# A nanobody against a phage gp6-like head-tail connector protein

The target is the phage gp6-like head-tail connector protein from Intestinibacter bartlettii CAG:1329, or possibly one domain of it.

Target sequence: MITIEEVKVYLGIDYADEGIDKRLEHLIKVSSEYLKGSIGGDFDLSDYRAKELALIVISDLYDNHDLNAKVSGTVRMLVNDFSLQLRMEMRRKNGI

Starting nanobody, numbered sequentially rather than by an antibody scheme: QVQLQESGGGLVQAGGSLRLSCAASGNTFRIILTGWYRQAPGKEREFVASINWLGLPKYADSVKGRFTISRDNAKNTVYLQMNSLKPEDTAVYYCAVIKTGSRTDPGEYDYWGQGTQVTVSS

Structure prediction before any mutation:
């Protein structure tokens, strides 16, 4: 689970603001939905790598004020890299 | 606010080896991708290798099996080990990084080093 406090540390936000907090809660939900849709049902935030990727996605969306909330091309590439890494890890485990 | 300094270049005979270093300083928090690029005289700059936040490497086809990228997080340094060097590897080698929050396309990097010359003689 990603907390709003973790997101604030990652973004460098050191204050409380009701509007910012609502926005960050929204981005936590949107990033989770995006990553589950892109990587699949095995996406699991208990994996620290998945948590770091979620923070990367949130940071990308936070800097983009547009209503479509599209991730950058670089972020899409990193998501695909992680998805590939997870599939390779599952093949190695199952190949025994 | 990231400064990158390449080192380890020089003159080497074909078949030899060199290790390049890319030392990062300044605000290095949240670097998510580090890449090596090279540019020979009269040619466009080309991708060589990259390493992401997971430590997952990627390589250009022309260097696969000969070059290895690695990272030492404690030193904020990325290395490029270059083995079995050929004259066509002669170029200025640049490192570059992407930090989180930048709205960049793949291959567009936020910060670049000044470059280090690699010369491979026949």
């Amino acid at each position: 689970m990603i907390t709003i406090e973790e997101v604030k540390v990652y973004l460098g936000i050191d204050y409380a603001d009701e509007g910012i907090d609502k926005r960050l809660e929204h981005l936590i939900k949107v990033s989770s939905e995006y990553l589950k849709g892109s990587i699949g049902g095995d996406f699991d935030l208990s994996d620290y790598r998945a948590k770091e990727l979620a923070l990367i996605v949130i940071s990308d969306l936070y800097d983009n004020h547009d209503l479509n909330a599209k991730v950058s091309g670089t972020v899409r590439m990193l998501v695909n890299d992680f998805s590939l890494q997870l599939r390779m890890e599952m093949r190695r485990k199952n190949g025994i | 606010q990231v400064q990158l300094q390449e080192s380890g270049g020089g003159l080497v005979q074909a078949g030899g080896s060199l290790r390049l270093s890319c030392a990062a300083s300044g605000n290095t928090f949240r670097i998510i991708l580090t890449g090596w690029y090279r540019q020979a005289p009269g040619k466009e700059r080309e991708f060589v290798a990259s390493i992401n936040w997971l430590g997952l490497p990627k390589y250009a086809d022309s260097v696969k099996g000969r070059f290895t990228i690695s990272r030492d997080n404690a030193k904020n340094t990325v290395y490029l080990q270059m083995n079995s060097l050929k004259p066509e590897d002669t170029a200025v080698y640049y490192c570059a990084v992407i930090k989180t929050g930048s709205r960049t396309d793949p291959g567009e990097y936020d910060y670049w080093g000044q470059g280090t010359q690699v010369t491979v003689s026949s």

Nothing here is measured: every structure and every effect on binding is a computed prediction, best read as an informed guess.

## CDR1 and CDR2 along the target helix bearing Met77 and Asp81

The first design carries p.Leu33Arg, and the predicted effect is strongly negative. In the parent, meaning the best design so far, binder Leu33 only grazes target Met77. With arginine there, the nanobody can no longer be placed reliably on the target. So light a contact hardly explains the loss, but a long, charged side chain may be difficult to accommodate beside this nonpolar patch.

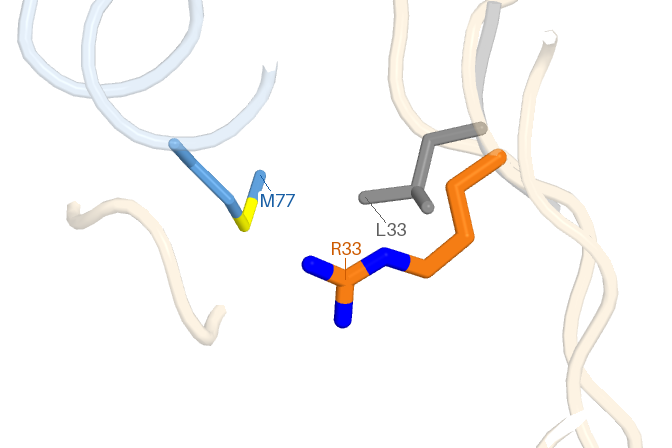
The p.Leu33Arg mutation beside target Met77, with the old side chain in gray, the new one in orange and the target in blue. These views use one predicted model apiece and draw its polar contacts as dashes; the discussion ignores those that don't recur across predictions.

For p.Leu33Ile/p.Asn52Met, the predicted effect is also strongly negative. Binder Asn52 originally brushes target Leu78 and Asp81, along the same helix that Leu33 approaches. The double mutant yields no trustworthy complex, and this design alone cannot tell us which mutation is responsible.

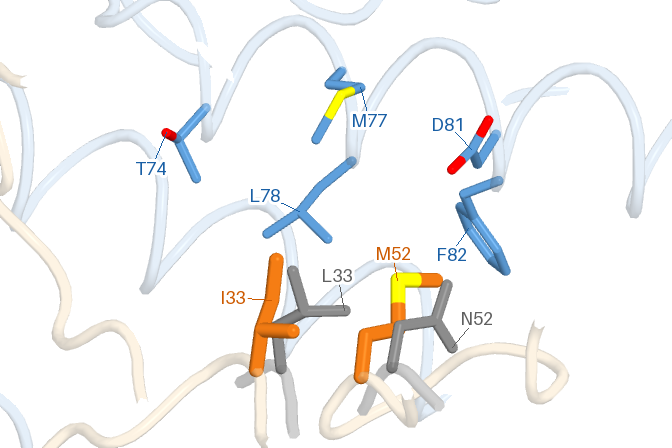
The p.Leu33Ile/p.Asn52Met pair with target Thr74, Met77, Leu78, Asp81 and Phe82.

Next comes p.Leu56Asn/p.Lys58Trp, with a large negative predicted effect. In the parent, both binder residues meet target Asp81: Leu56 rests against it and Lys58 forms a salt bridge. The mutant's placement is uncertain. Tryptophan cannot supply lysine's positive charge, so losing the salt bridge is a plausible cause.

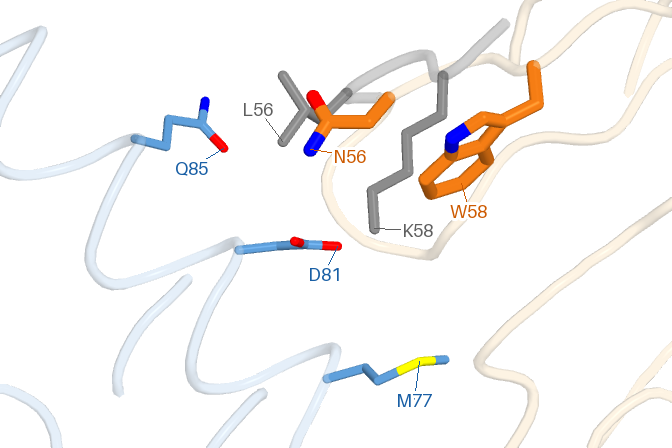
The p.Leu56Asn/p.Lys58Trp pair with target Met77, Asp81 and Gln85.

Made alone, p.Leu56Asn has a positive predicted effect, and this design becomes the parent. Binder residue 56 trades its packing against target Asp81 for a hydrogen bond to target Gln85. An amide probably suits these polar neighbors better than a hydrocarbon does. The comparison also points to p.Lys58Trp as the damaging part of the previous pair, showing how a useful mutation can be masked by its partner.

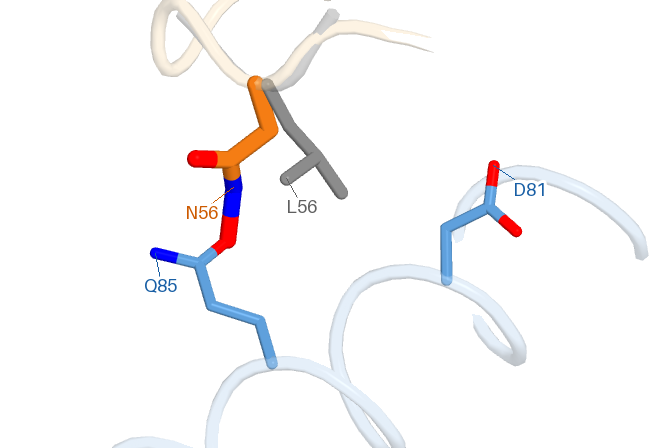
The p.Leu56Asn mutation near target Asp81 and Gln85.

## CDR3 and target Tyr10, Asp60 and Thr74

The predicted effect of p.Leu54Val/p.Arg103Leu is strongly negative. In the parent, Leu54 of CDR2 lies against target Arg49 and Phe82. Arg103 of CDR3 forms a salt bridge with target Asp60, donates hydrogen bonds to the backbone of target Asp60 and Lys70, and leans on target Asn64 and Ser72. Leucine can make none of those polar bonds, and valine shortens the reach of position 54. No dependable complex emerges, and either change could contribute.

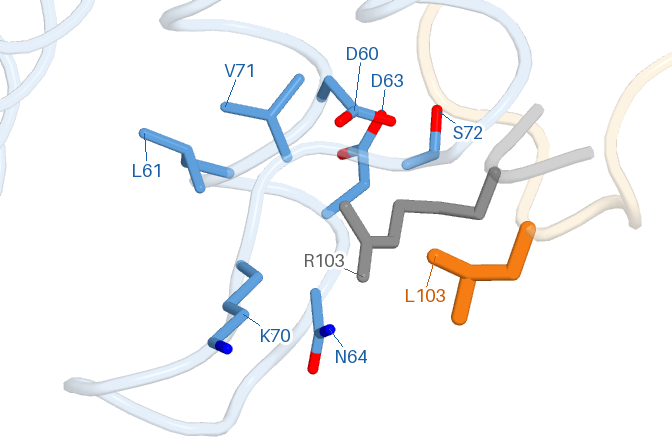
The p.Arg103Leu mutation among target Asp60, Asn64, Lys70 and Ser72.

With p.Arg103Gly alone, the predicted effect is again large and negative. Glycine removes the whole side chain that reaches target Asp60 and Lys70, and the binding geometry becomes uncertain. This suggests that binder Arg103 is an anchor, although the added flexibility of glycine may also matter.

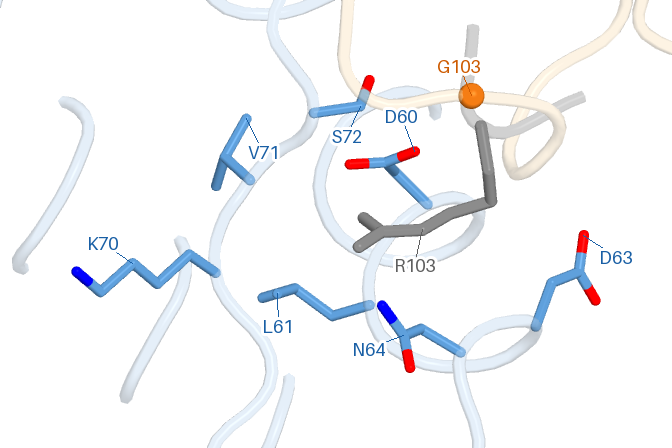
The p.Arg103Gly mutation with target Asp60, Asn64, Lys70, Ser72 and their neighbors.

The design carrying p.Thr100Ser shows a positive predicted effect and takes over as parent. Before the change, binder Thr100 sits against target Tyr10 and Ile56, without the hydrogen bond to Tyr10 that it makes in the starting design. Ser100 recovers that bond and stays against Tyr10, while giving up the Ile56 contact here. Dropping the methyl group may let the hydroxyl orient more freely.

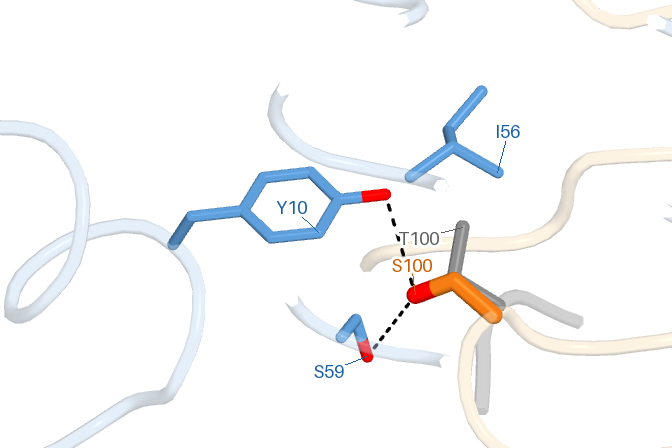
The p.Thr100Ser mutation beside target Tyr10, Ile56 and Ser59.

A strongly negative predicted effect follows from p.Gly101Asn/p.Asp105Ser. In the parent, binder Gly101 skims target Ser59, Asp60 and Asp63. Binder Asp105 hydrogen-bonds to the backbone of target Gly73 and, through its own backbone, to target Thr74. The mutant has no well-defined position on the target. There may be little room for a side chain at 101, but the two mutations are not separated.

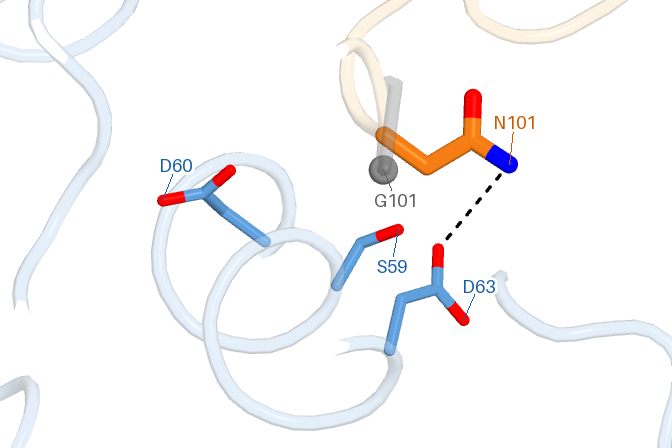
The p.Gly101Asn mutation facing target Ser59, Asp60 and Asp63.

For p.Arg103Asn/p.Thr104His, the predicted effect is negative by a wide margin. Binder Asn103, shorter than arginine and uncharged, makes only glancing contact with target Asp60, Asn64 and Ser72. Binder His104 keeps the backbone hydrogen bonds to target Thr74 and adds one to target Gly73, but loses threonine's side-chain bond. Binder Pro106 also slips off target Met77. The new backbone bond apparently cannot offset these losses.

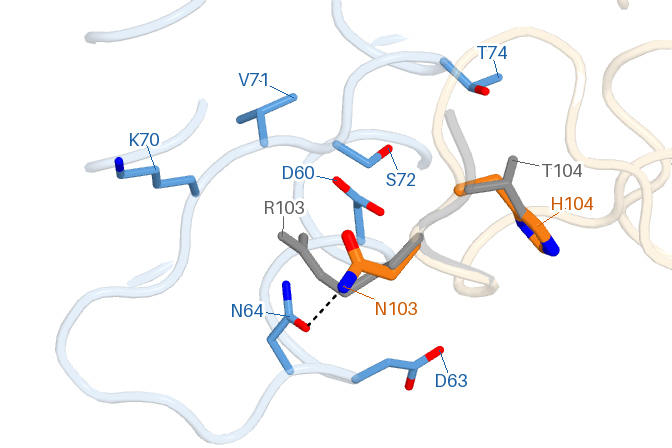
The p.Arg103Asn/p.Thr104His pair with target Asp60, Asn64, Lys70, Ser72 and Thr74.

At the same positions, p.Arg103Gly/p.Thr104Val has a negative predicted effect. Binder Gly103 scarcely reaches target Asp60 and Ser72, while Val104, lacking a hydroxyl, holds target Thr74 through backbone bonds alone. Elsewhere, binder Ile98 gains contact with target Thr74, and binder Ser100 with target Ile56. The penalty is milder than for p.Arg103Gly alone, but the parents differ, so valine cannot be given the credit.

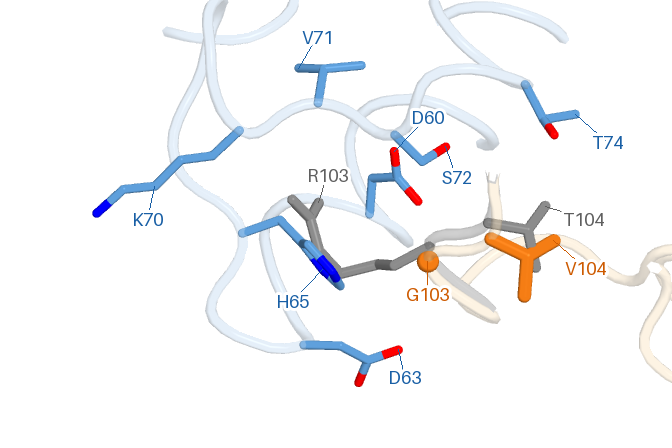
The p.Arg103Gly/p.Thr104Val pair with target Asp60, Lys70, Ser72 and Thr74.

The single mutation p.Ser100Gly gives a strongly negative predicted effect. It deletes the binder side chain that touches and hydrogen-bonds to target Tyr10, leaving no convincing complex. Smaller is therefore not always better at position 100. The hydroxyl shared by serine and threonine probably matters, and glycine may also loosen the loop.

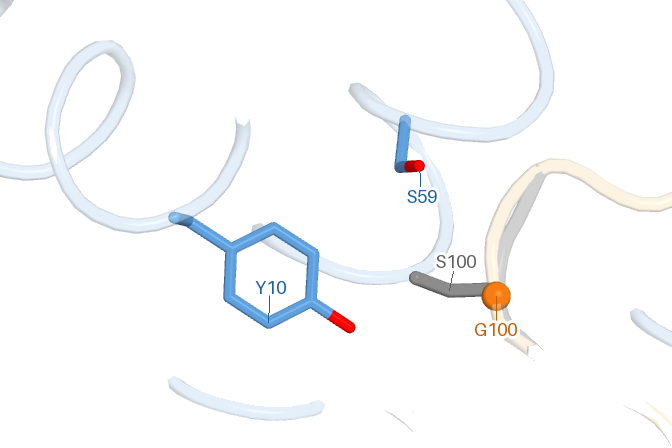
The p.Ser100Gly mutation near target Tyr10 and Ser59.

With p.Thr104Ser/p.Asp105Asn, the predicted effect is roughly neutral, and the parent is retained. Binder Ser104 reproduces threonine's backbone and side-chain hydrogen bonds to target Thr74. Binder Asn105 keeps its backbone bond to that residue but loses the bond to target Gly73, while binder Ser100 gains contact with target Ile56. In this combination, neither the methyl at 104 nor the charge at 105 seems essential.

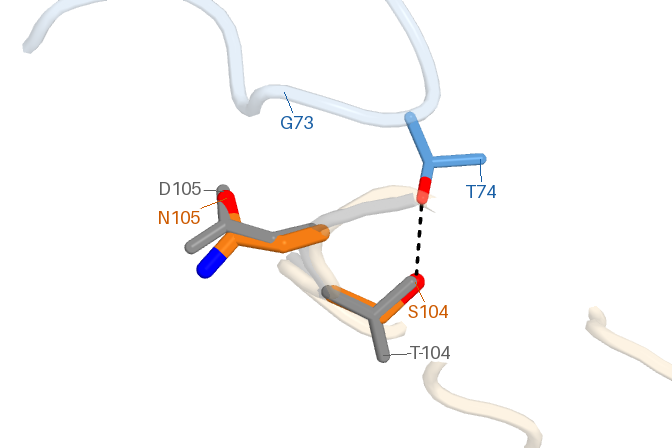
The p.Thr104Ser/p.Asp105Asn pair beside target Gly73 and Thr74.

## Around target Tyr10, Leu78 and Phe82

The predicted effect of p.Phe29Arg/p.Leu54Ile is positive, and both mutations pass into the new parent. Where binder Phe29 rests against target Tyr10, Arg29 hydrogen-bonds to the backbone of target Val9 and Tyr10, a natural role for a guanidinium group near carbonyl oxygens. Binder Ile54 keeps leucine's contacts with target Arg49 and Phe82. In addition, binder Arg30 gains a hydrogen bond to target Ser59, and binder Trp53 now reaches target Phe82. The improvement cannot be assigned to either mutation alone.

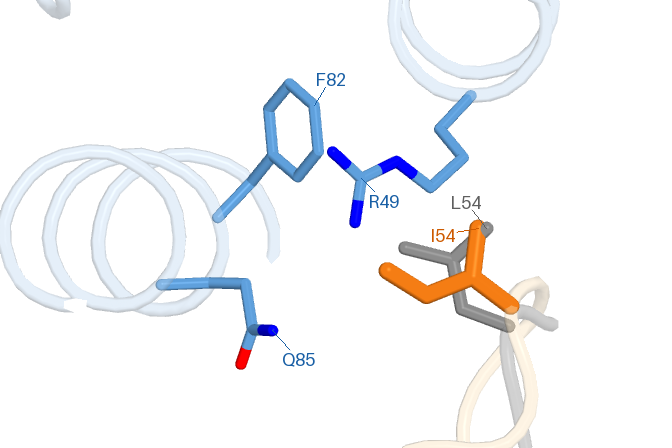
The p.Leu54Ile mutation with target Arg49, Phe82 and Gln85.

On its own, p.Leu33Ile has an essentially neutral predicted effect and is not kept. Binder Leu33 lightly brushes target Met77 and Leu78, whereas Ile33 settles against Leu78, and binder Arg103 regains contact with target Asn64. Added contacts need not make a better design. This tolerance also casts suspicion on p.Asn52Met in the second design, although the parent has changed since then.

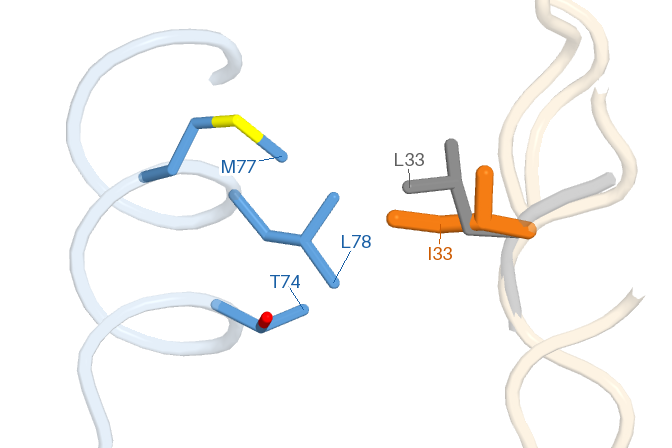
The p.Leu33Ile mutation near target Thr74, Met77 and Leu78.

One position earlier, p.Ile32Phe produces a large negative predicted effect. Binder Ile32 nestles against target Ile56 and Leu78, and with phenylalanine the complex cannot be modelled with confidence. Both side chains are hydrophobic, so the likely problem is shape: a rigid aromatic ring may not fit where the smaller, branched chain does.

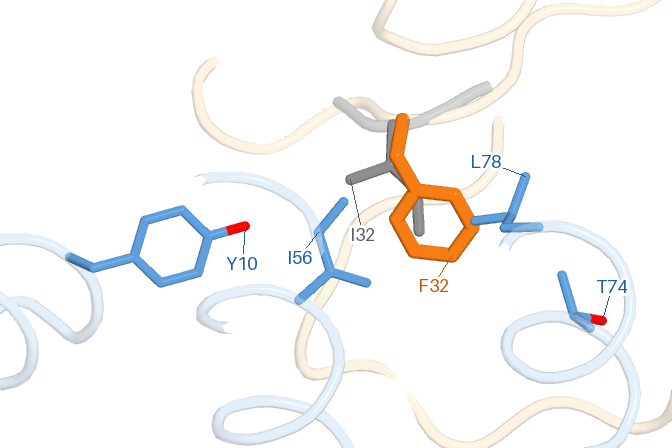
The p.Ile32Phe mutation among target Tyr10, Ile56, Thr74 and Leu78.

For p.Arg29Phe/p.Ser100Trp, the predicted effect is heavily negative. The binder gives up the side chains that bond to the backbone of target Val9 and Tyr10 (Arg29) and to the Tyr10 side chain (Ser100), and no reliable arrangement remains. Since earlier parents accommodate Phe29, crowding by tryptophan is the likelier cause, though it is not tested alone.

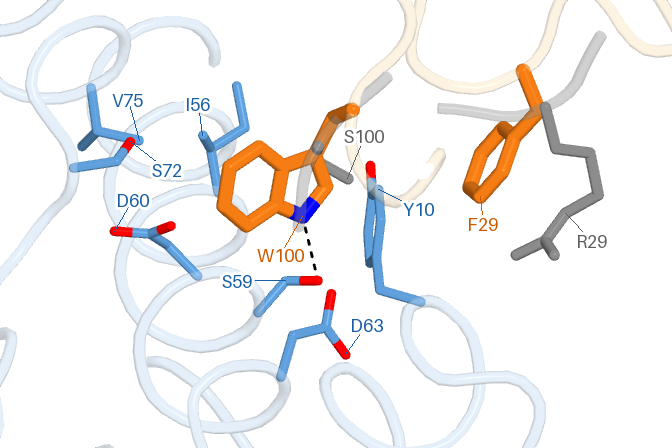
The p.Arg29Phe/p.Ser100Trp pair with target Tyr10, Ile56, Ser59, Asp60 and nearby residues.

## Target Asp60 and the adjoining loop

The design with p.Arg103Tyr/p.Asp105His has a strongly negative predicted effect. Binder Tyr103 lies against target Asn64 and Ser72, but the salt bridge to target Asp60 and the bonds to the backbone of target Asp60 and Lys70 are gone. Binder His105 preserves the backbone bond to target Thr74, which binder Ile98 now touches too. The lost contacts point to position 103, where packing seems a poor substitute for arginine's charge and hydrogen bonds, though histidine may contribute.

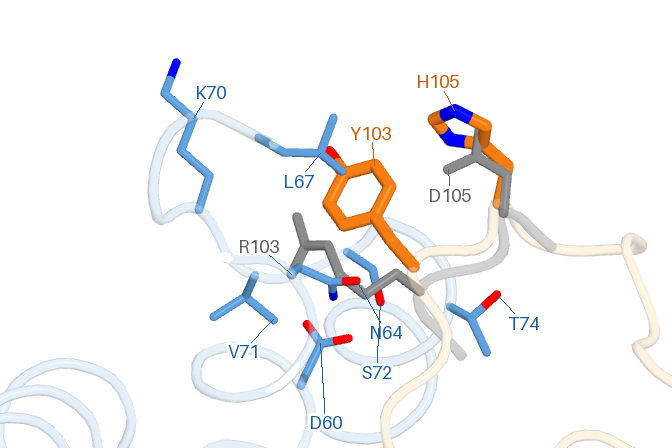
The p.Arg103Tyr/p.Asp105His pair with target Asp60, Asn64, Lys70, Ser72 and Thr74.

## The interface as a whole

The best design carries p.Phe29Arg/p.Leu54Ile/p.Leu56Asn/p.Thr100Ser. Relative to the starting nanobody, the combined predicted effect is strongly positive, and the interface is modelled with confidence.

Final sequence: QVQLQESGGGLVQAGGSLRLSCAASGNTRRIILTGWYRQAPGKEREFVASINWIGNPKYADSVKGRFTISRDNAKNTVYLQMNSLKPEDTAVYYCAVIKSGSRTDPGEYDYWGQGTQVTVSS

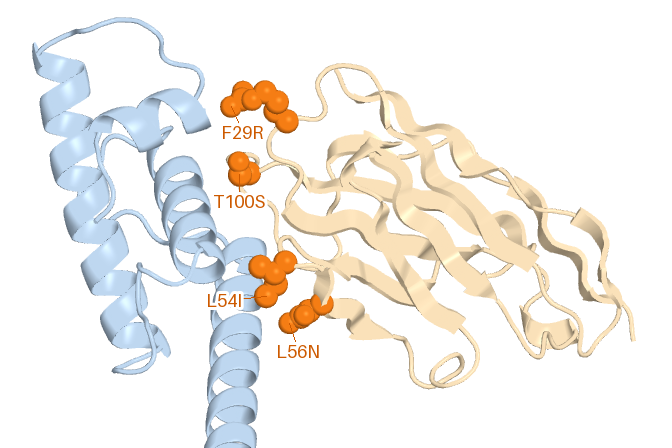
The final complex, with the target in pale blue, the binder in pale orange and the side chains that differ from the start as orange spheres.

The predictions favor a binder that pairs a closely fitted hydrophobic patch with specific polar contacts. Binder Ile32, Trp53 and Ile54 together cover target Leu53, Ile56, Leu78 and Phe82, although Trp53 is never varied. Branched aliphatic side chains suit this region: isoleucine at binder position 32, and leucine or isoleucine at 33 and 54. Beside the patch, the favored binder offers Asn56 to target Gln85 and Lys58 to target Asp81.

In CDR3, the predictions most consistently favor Arg103 facing target Asp60, since every design replacing it fares worse. They also favor a small hydroxyl side chain at binder position 100, preferably serine, beside target Tyr10, which binder Arg29 and Arg30 also contact. Binder residues 104 and 105 hold target Thr74 largely through their backbone and tolerate conservative changes.

The changes to avoid in the binder are an aromatic ring at 32, arginine at 33, and glycine at 100 or 103. On the less direct evidence of paired mutations, the predictions also disfavor methionine at 52, tryptophan at 58 or 100, and possibly a side chain at 101.